# A minibinder against an iron-sulfur cluster loop protein from Chloroflexota

The surface covered by the binder was formed by two helices of the target and the loops beside them. It presented aromatic and small aliphatic side chains, some accessible backbone, and a scattering of charged residues. The target was an iron-sulfur cluster loop protein from Chloroflexota, possibly just one domain of it, and the binder was a helical miniprotein of 86 residues.

Target sequence: MEETRAMKDLQKIAAQLLALNQQIDRRDMFPTLHPAAADLVLENPYAFCLATCLDRGTKAEVIWTIPYWLLQLLGHLDPFVIYGMQEASLASLIAQLPRKPRYTSDAPRTIREITTVIVEHFDGDASRIWKDRSAADVKATFQSVYGVGPGIANMAVLLIERTYGIRFSDLDHRYIDIKPDVHTMRVLYRLGVALAQNETQAINAAKRLNPDYPGEIDAPLWLIGRNWCVPGTPRCEECPLVNVCPQTYGG

Starting binder: QQEYLAVLREGNTEADRRELLIRFLNPFARRLPNGGGRSPLFEHMIALMRAVAGDDPEMRAVVDLAERDPAEFLRRKDELDARLRQ

Modelled complex:
């Protein structure tokens, strides 16, 4: 009886988190990015692919702004024109960026190779990399590009789902966890689902809340922690979870 | 359109432009069997190849053939590639 009520309470919390997730502005998936840079990667799949392929060894904010700066320097992000640029020209362009990728000498080849894939195999439309294709096929496509290993390819698939609102049928979402940060750990602790504010407890709490896809509630947990369940005194009256939260911590 | 496409001509030597034209012929040729009519993509690829060709009469002749008679271009693609490499 105690366990049955506890499970119903978790189900109510999970339902509210999933409802909030349906309402999140996808730009909030890039919370540290300049708004114009976030809009670019949301609206331009080629810009998304450029950033994804370069996303190693550097702060994500720096990497995911690179397509915006390339657009400012070039005046376009036409993959056919970039396809026609020599690596030396791309290297000169990378050297002009206000903030550079960690592996600056590798970036020209990476850009040229992802652009070649898009132009030669996807008619210059980067969204066709994932349109009506499996996650396995998407990963293989990204891994064919210089500097793109399994880690980048796995992240690309997850980011495509979150950025463009699709779900790959060949992923087992039961094994896709949240990526805890201070916000998600605090929210899960204050909800009473995590027993401590650490990554392991947060991951296990998300698995209990949403076992079919624990990672699906990452964004709404983060949003709640940023906007309402803030450090110190939380704004419980305005919190989307007000009707399901025990409010034992702050009120 | 012509403004930013000019970088394909002005930023490259003639030898580089010949190699670049050969590179563009491949995705252009692959596109032709599945939708080679006068689509916006077709027009865009022709414009790119014209910018690469510039005033070179041999390169222009290849692009003119590709635009005028895509089926004949496709039949001759290997010949045209070889002539451009000389």

In the starting complex, the binder's first helix lay against the target's His76, Asp78, Val81 and Gly84. Its second helix ran past Phe80, Tyr83 and Gly84 toward Thr116, Val119 and Glu120, and its third helix met Asp78, Phe80 and Asp123.

All structures and binding changes described here were predicted by computer, not measured in the lab. Each variant carried one swap in the binder and was compared with the parent, meaning the best design up to that point.

## 1. Tyr4→Pro

Tyr4→Pro was predicted to make the binder bind better. In the first helix, Tyr4 had rested against the target's His76, Asp78 and Val81 and hydrogen-bonded to Asp78. Proline made no lasting contact, while the binder's Val7 now touched the target's Met85. Proline is usually tolerated in a helix's first turn, and removing the large ring may have let this helix settle differently, though the contacts did not fully explain the gain. This variant became the parent.

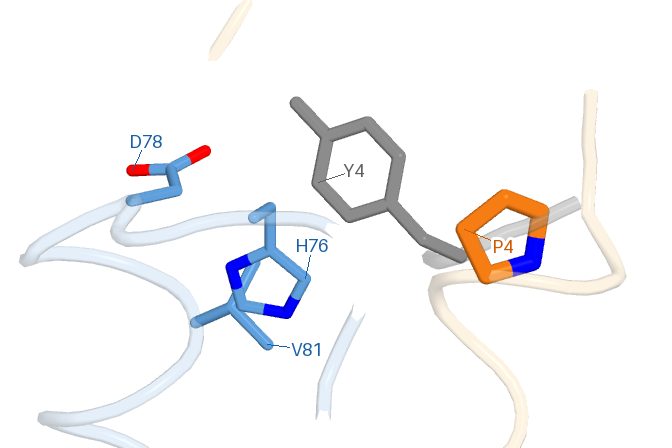
Tyr4→Pro beside the target's His76, Asp78 and Val81, with the old side chain in gray, the new one in orange and target residues in blue. Here and below, any dashes link polar atoms that lie close in one sampled model; the description keeps to bonds found in a majority of the models.

## 2. Leu48→Ile

With Leu48→Ile in place, predicted binding fell sharply. Leu48, in the third helix, had leaned on the target's Phe80, and isoleucine reached both Phe80 and Val81. However, the binder's His44 shifted from the Phe80 ring toward Asp78, and its Arg30 traded a hydrogen bond to the target's Glu120 backbone for a salt bridge with Asp123. Isoleucine branches closer to the main chain than leucine, and that difference in shape probably disturbed the fit around Phe80.

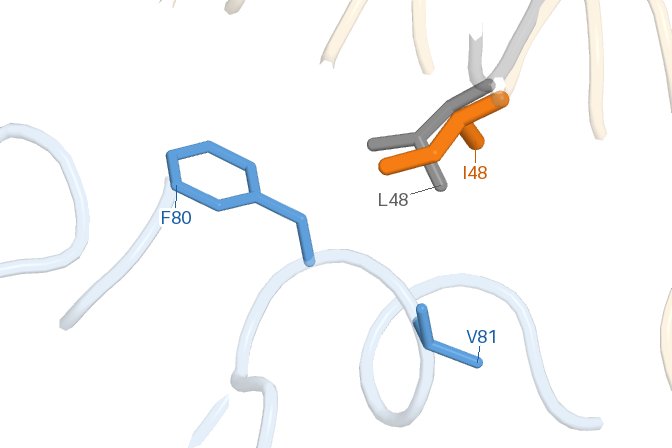
Leu48→Ile with the target's Phe80 and Val81.

## 3. Asn12→Trp

The computed verdict on Asn12→Trp was a large loss of binding. In the parent, Asn12 sat in the loop after the first helix and hydrogen-bonded to the target's Gln86. With tryptophan, the binder could not be placed reliably, so there were no new contacts to interpret. The indole may simply have been too bulky for this polar edge.

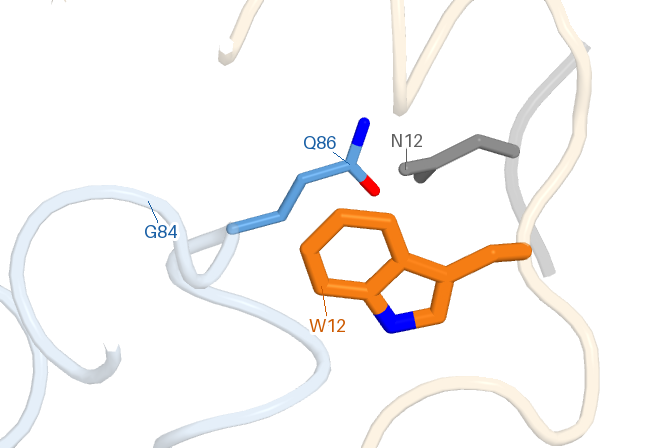
Asn12→Trp near the target's Gly84 and Gln86.

## 4. Phe24→Tyr

Measured against the parent only in the model, Phe24→Tyr was a gain in predicted binding. Phe24, in the second helix, had lain against the target's Phe80, Tyr83 and Gly84. Tyrosine kept the packing with Tyr83 and Gly84 and hydrogen-bonded to the backbone of Phe80 and Gly84. Glycine leaves the neighbouring main chain exposed, so the added hydroxyl probably found polar partners that a bare ring could not use. This variant, carrying Pro4 and Tyr24, became the parent.

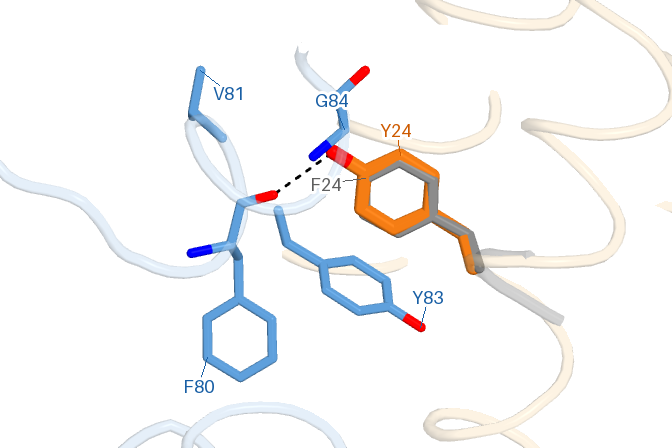
Phe24→Tyr with the target's Phe80, Val81, Tyr83 and Gly84.

## 5. Asn12→Arg

Asn12→Arg made the binder a poorer partner in the prediction. The loop asparagine's hydrogen bond to the target's Gln86 gave way to an arginine that lay along Gln86 and bonded to the Gly84 backbone. Those contacts looked reasonable and did not account for the loss. Taken with the tryptophan result, it suggested that large side chains were awkward here.

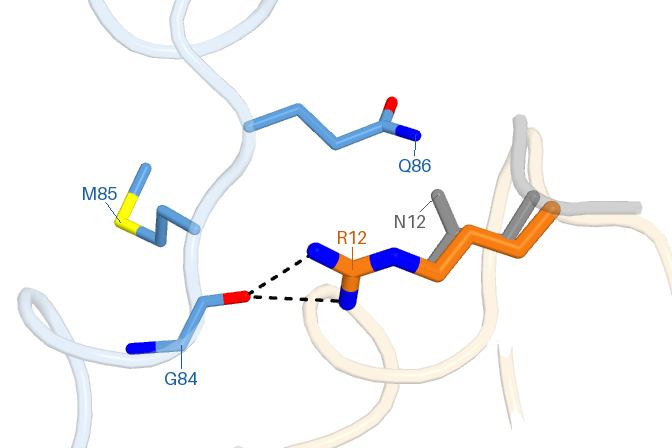
Asn12→Arg with the target's Gly84, Met85 and Gln86.

## 6. Arg30→Asn

Once Arg30→Asn was made, modelled binding dropped steeply. From the second helix, Arg30 had hydrogen-bonded to the target's His121 and the backbone of Glu120. Asparagine engaged neither, presumably because it was too short. Further away, the binder's Tyr24 lost its bond to the target's Gly84, and its His44 came off Phe80, so the arginine may have helped hold the whole binder in register.

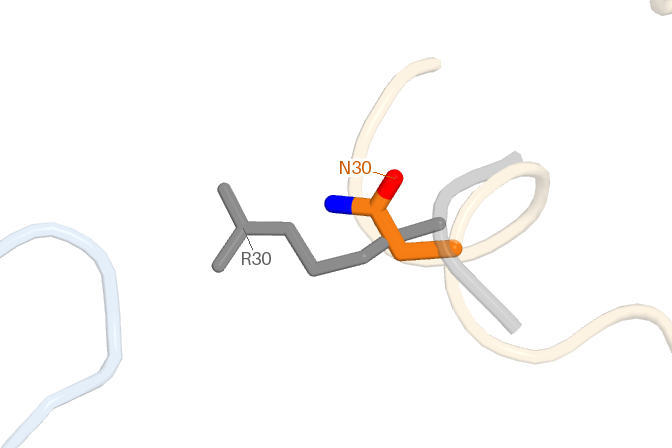
Arg30→Asn, with the old binder laid onto the new pose and no target residue near enough to be drawn.

## 7. Val7→Ile

The prediction for Val7→Ile was essentially no change in binding. Valine and isoleucine both touched the target's Met85 from the first helix. Each is hydrophobic and beta-branched, and the extra carbon apparently found nothing useful to do. The parent kept Val7.

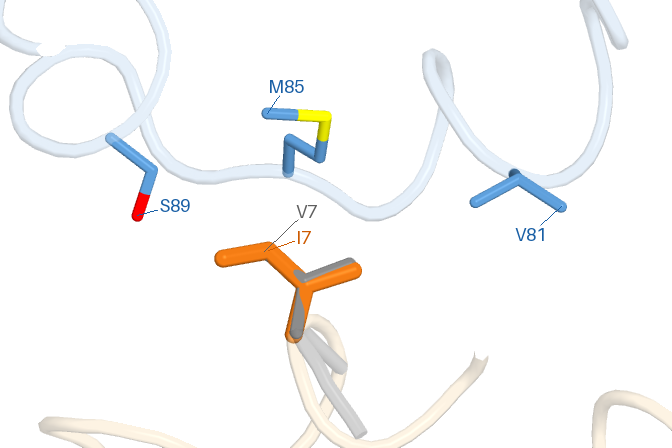
Val7→Ile with the target's Val81, Met85 and Ser89.

## 8. Pro27→Tyr

Relative to the parent, Pro27→Tyr came out as a loss in computed binding. Pro27, in the second helix, had nestled against the target's Tyr83 and Val119. Tyrosine kept Val119 but left Tyr83 for Phe80 and Glu120. Meanwhile, the binder's Arg23, Tyr24 and Arg30 lost hydrogen bonds involving the backbone at the target's Tyr83, Gly84 and Glu120, respectively. The large ring probably pushed the helix out of its close seat.

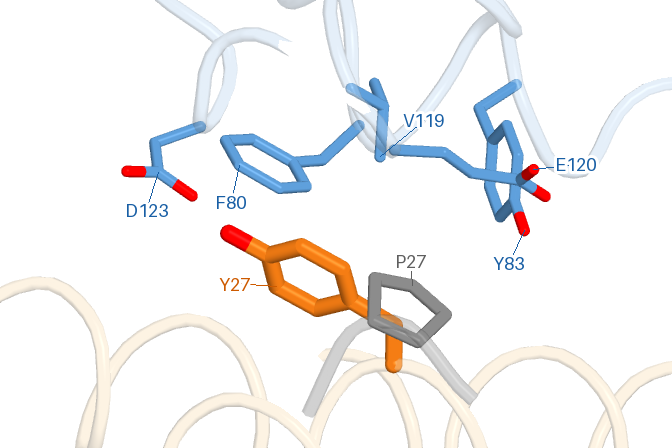
Pro27→Tyr among the target's Phe80, Tyr83, Val119, Glu120 and Asp123.

## 9. Glu3→Ala

Glu3→Ala left the binder predicted to bind much as before. This position near the start of the first helix made no persistent contact with the target as either residue, so its charge seemed to matter little. The swap was not kept.

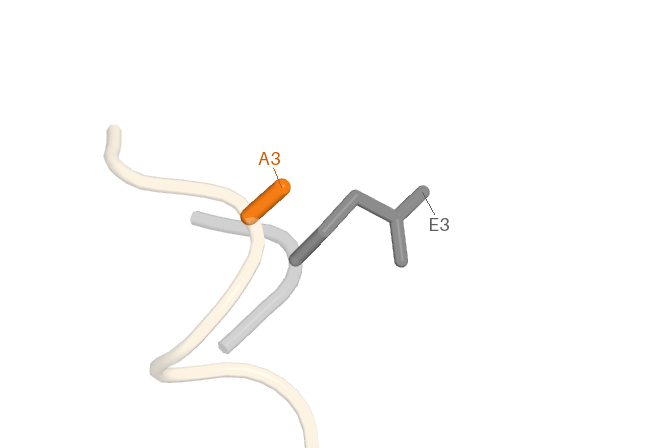
Glu3→Ala, with no target residue close enough to be drawn.

## 10. Pro27→Ile

With Pro27→Ile in place, predicted binding stayed about level. Isoleucine met the same target residues as proline, Tyr83 and Val119. The binder's Arg23 lost its hydrogen bonds with the target's Tyr83 and Thr116, while its Leu5 and Asn12 gained packing against Val81 and Gln86, and these changes may have offset each other. The position seemed to accept an aliphatic side chain more readily than a large aromatic one. Pro27 stayed in the parent.

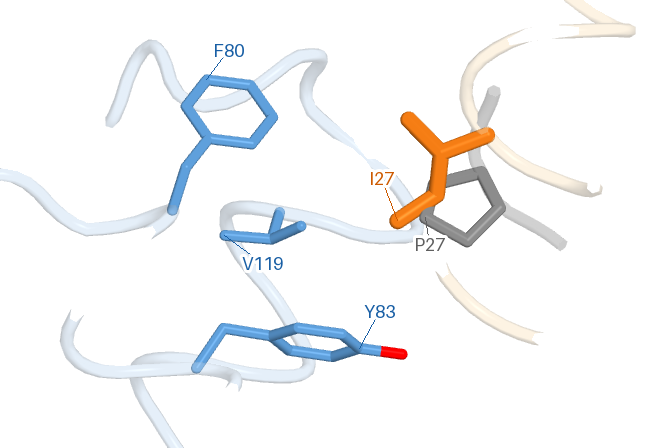
Pro27→Ile with the target's Phe80, Tyr83 and Val119.

## 11. His44→Asn

The computed call on His44→Asn was a heavy loss of binding. In the third helix, His44 had both hydrogen-bonded to the target's Asp78 and rested against Phe80. Asparagine did neither. An amide can donate hydrogen bonds, but it probably lacked the reach and ring surface that let histidine serve an acid and an aromatic neighbour together.

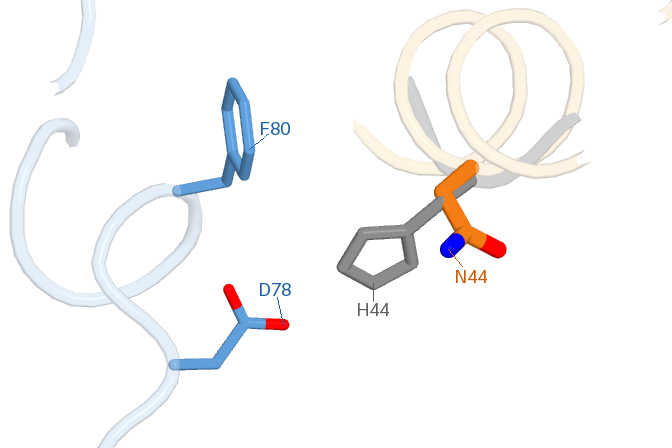
His44→Asn with the target's Asp78 and Phe80.

## 12. Leu48→Ala

Set beside the parent, Leu48→Ala was a major loss in predicted binding. Leucine had covered part of the target's Phe80, and with alanine no dependable binding arrangement emerged. A methyl group presumably left too much space unfilled. Since isoleucine had also fared badly, the position appeared to need leucine's shape as well as its bulk.

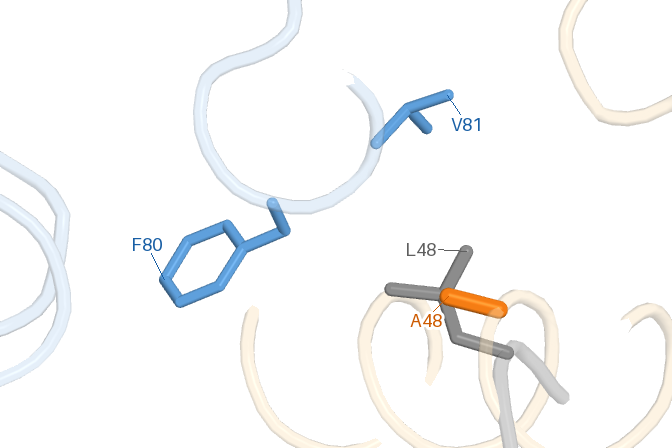
Leu48→Ala near the target's Phe80 and Val81.

## 13. Met45→Lys

Met45→Lys was predicted to make the binder bind far worse. Met45 was another third-helix residue in contact with the target's Phe80, and the lysine variant gave no trustworthy placement on the target. Both side chains are long and flexible, but lysine ends in a charge, which was probably costly to bury in this hydrophobic cluster.

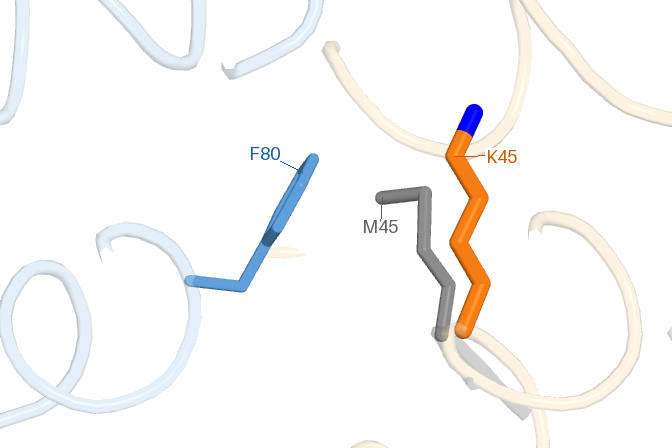
Met45→Lys near the target's Phe80.

## 14. Arg30→Ala

With Arg30→Ala, computed binding declined steeply. Alanine could not replace the arginine's hydrogen bonds to the target's His121 and Glu120 backbone. The binder's neighbouring Arg31 picked up the backbone of the target's Val119, evidently without making up the difference, and its Asn12 let go of Gln86. As with asparagine, the likely problem was the lack of a long hydrogen-bond donor.

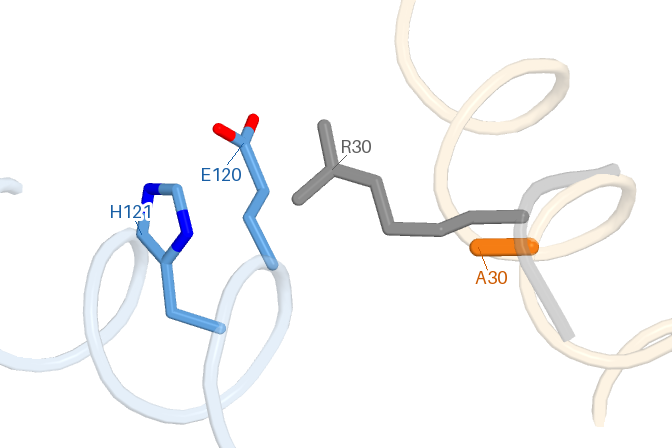
Arg30→Ala with the target's Glu120 and His121.

## 15. Leu41→Gly

The model's verdict on Leu41→Gly was a large loss of binding. Leu41, in the third helix, had lain against the target's Phe80, and glycine offered nothing in its place. The binder's Arg31 moved onto Phe80, while its His44 lost that ring and its Asn12 lost the bond to the target's Gln86. Besides removing hydrophobic surface, glycine may have loosened the helix.

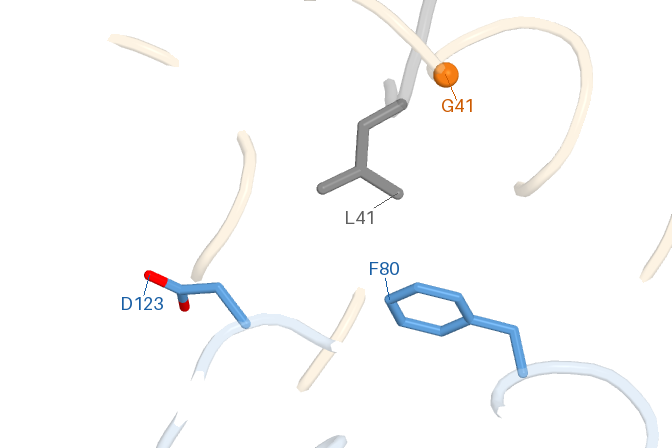
Leu41→Gly with the target's Phe80 and Asp123.

## 16. Asn12→Asp

Compared with the parent, Asn12→Asp was a wash in predicted binding. Aspartate gave up the loop's hydrogen bond to the target's Gln86, and the binder's Glu10 formed one with the target's Ser89. Aspartate is about the size of asparagine, whereas arginine and tryptophan are much larger, so size seemed to matter more here than the Gln86 bond. The parent retained Asn12.

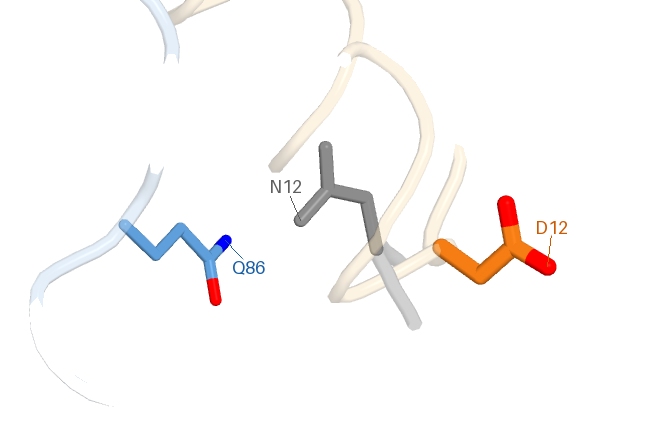
Asn12→Asp beside the target's Gln86.

## 17. Leu41→Ala

Leu41→Ala made the binder bind worse in the prediction. Like glycine, alanine lost the leucine's contact with the target's Phe80, and the binder's Arg31 again moved against that ring. The penalty was smaller than with glycine, perhaps because alanine supports a helix well; the binder's His44 also kept its place. Both results pointed to the value of a sizeable hydrophobic side chain here.

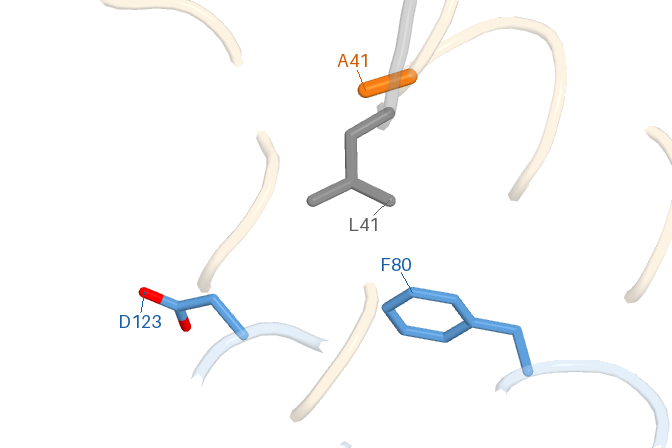
Leu41→Ala with the target's Phe80 and Asp123.

## The resulting design

The best design was variant 4, which carried Tyr4→Pro and Phe24→Tyr. It was predicted to bind far better than the starting binder, and its interface was modelled with confidence.

Final binder: QQEPLAVLREGNTEADRRELLIRYLNPFARRLPNGGGRSPLFEHMIALMRAVAGDDPEMRAVVDLAERDPAEFLRRKDELDARLRQ

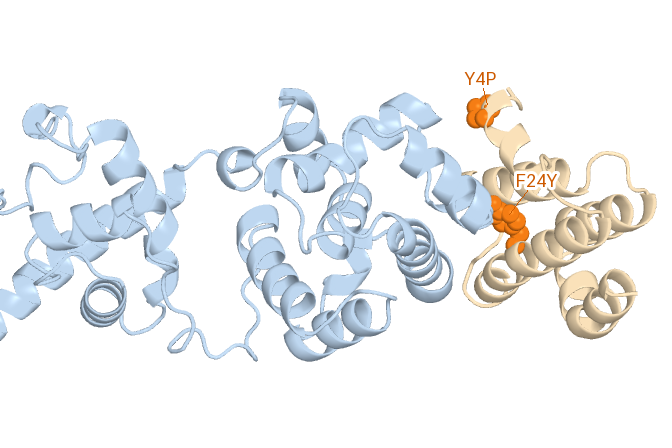
The whole final complex, with the target in pale blue, the binder in pale orange and the side chains that differ from the start as orange spheres.

## What this target wants from a binder

The predictions favored a closely fitted cover over the target's Phe80, supplied by the binder's Leu41, His44, Met45 and Leu48. That meant full-sized hydrophobic side chains at 41, 45 and 48, with leucine's particular shape at 48, and a histidine at 44 that could also bond to the target's Asp78. Shortening 41, 44 or 48, or putting lysine at 45, was predicted to weaken binding.

Along the binder's second helix, the predictions favored hydrogen bonds to the target's backbone: tyrosine at 24 for Phe80 and Gly84, and a long arginine at 30 for Glu120 and the adjacent His121. Position 27 suited proline or isoleucine against the target's Tyr83 and Val119. The binder's Arg23 engaged the target's Tyr83, Thr116 and Glu120 despite lying near Arg112, and its Leu8 and Leu20 covered Gly84, but none of these binder residues was varied.

At the binder's edge, the predictions preferred proline to tyrosine at 4, accepted valine or isoleucine at 7 and glutamate or alanine at 3, and favored a small polar residue at 12. Large side chains at 12, or a bulky aromatic at 27, were predicted to cost binding even where they made new contacts.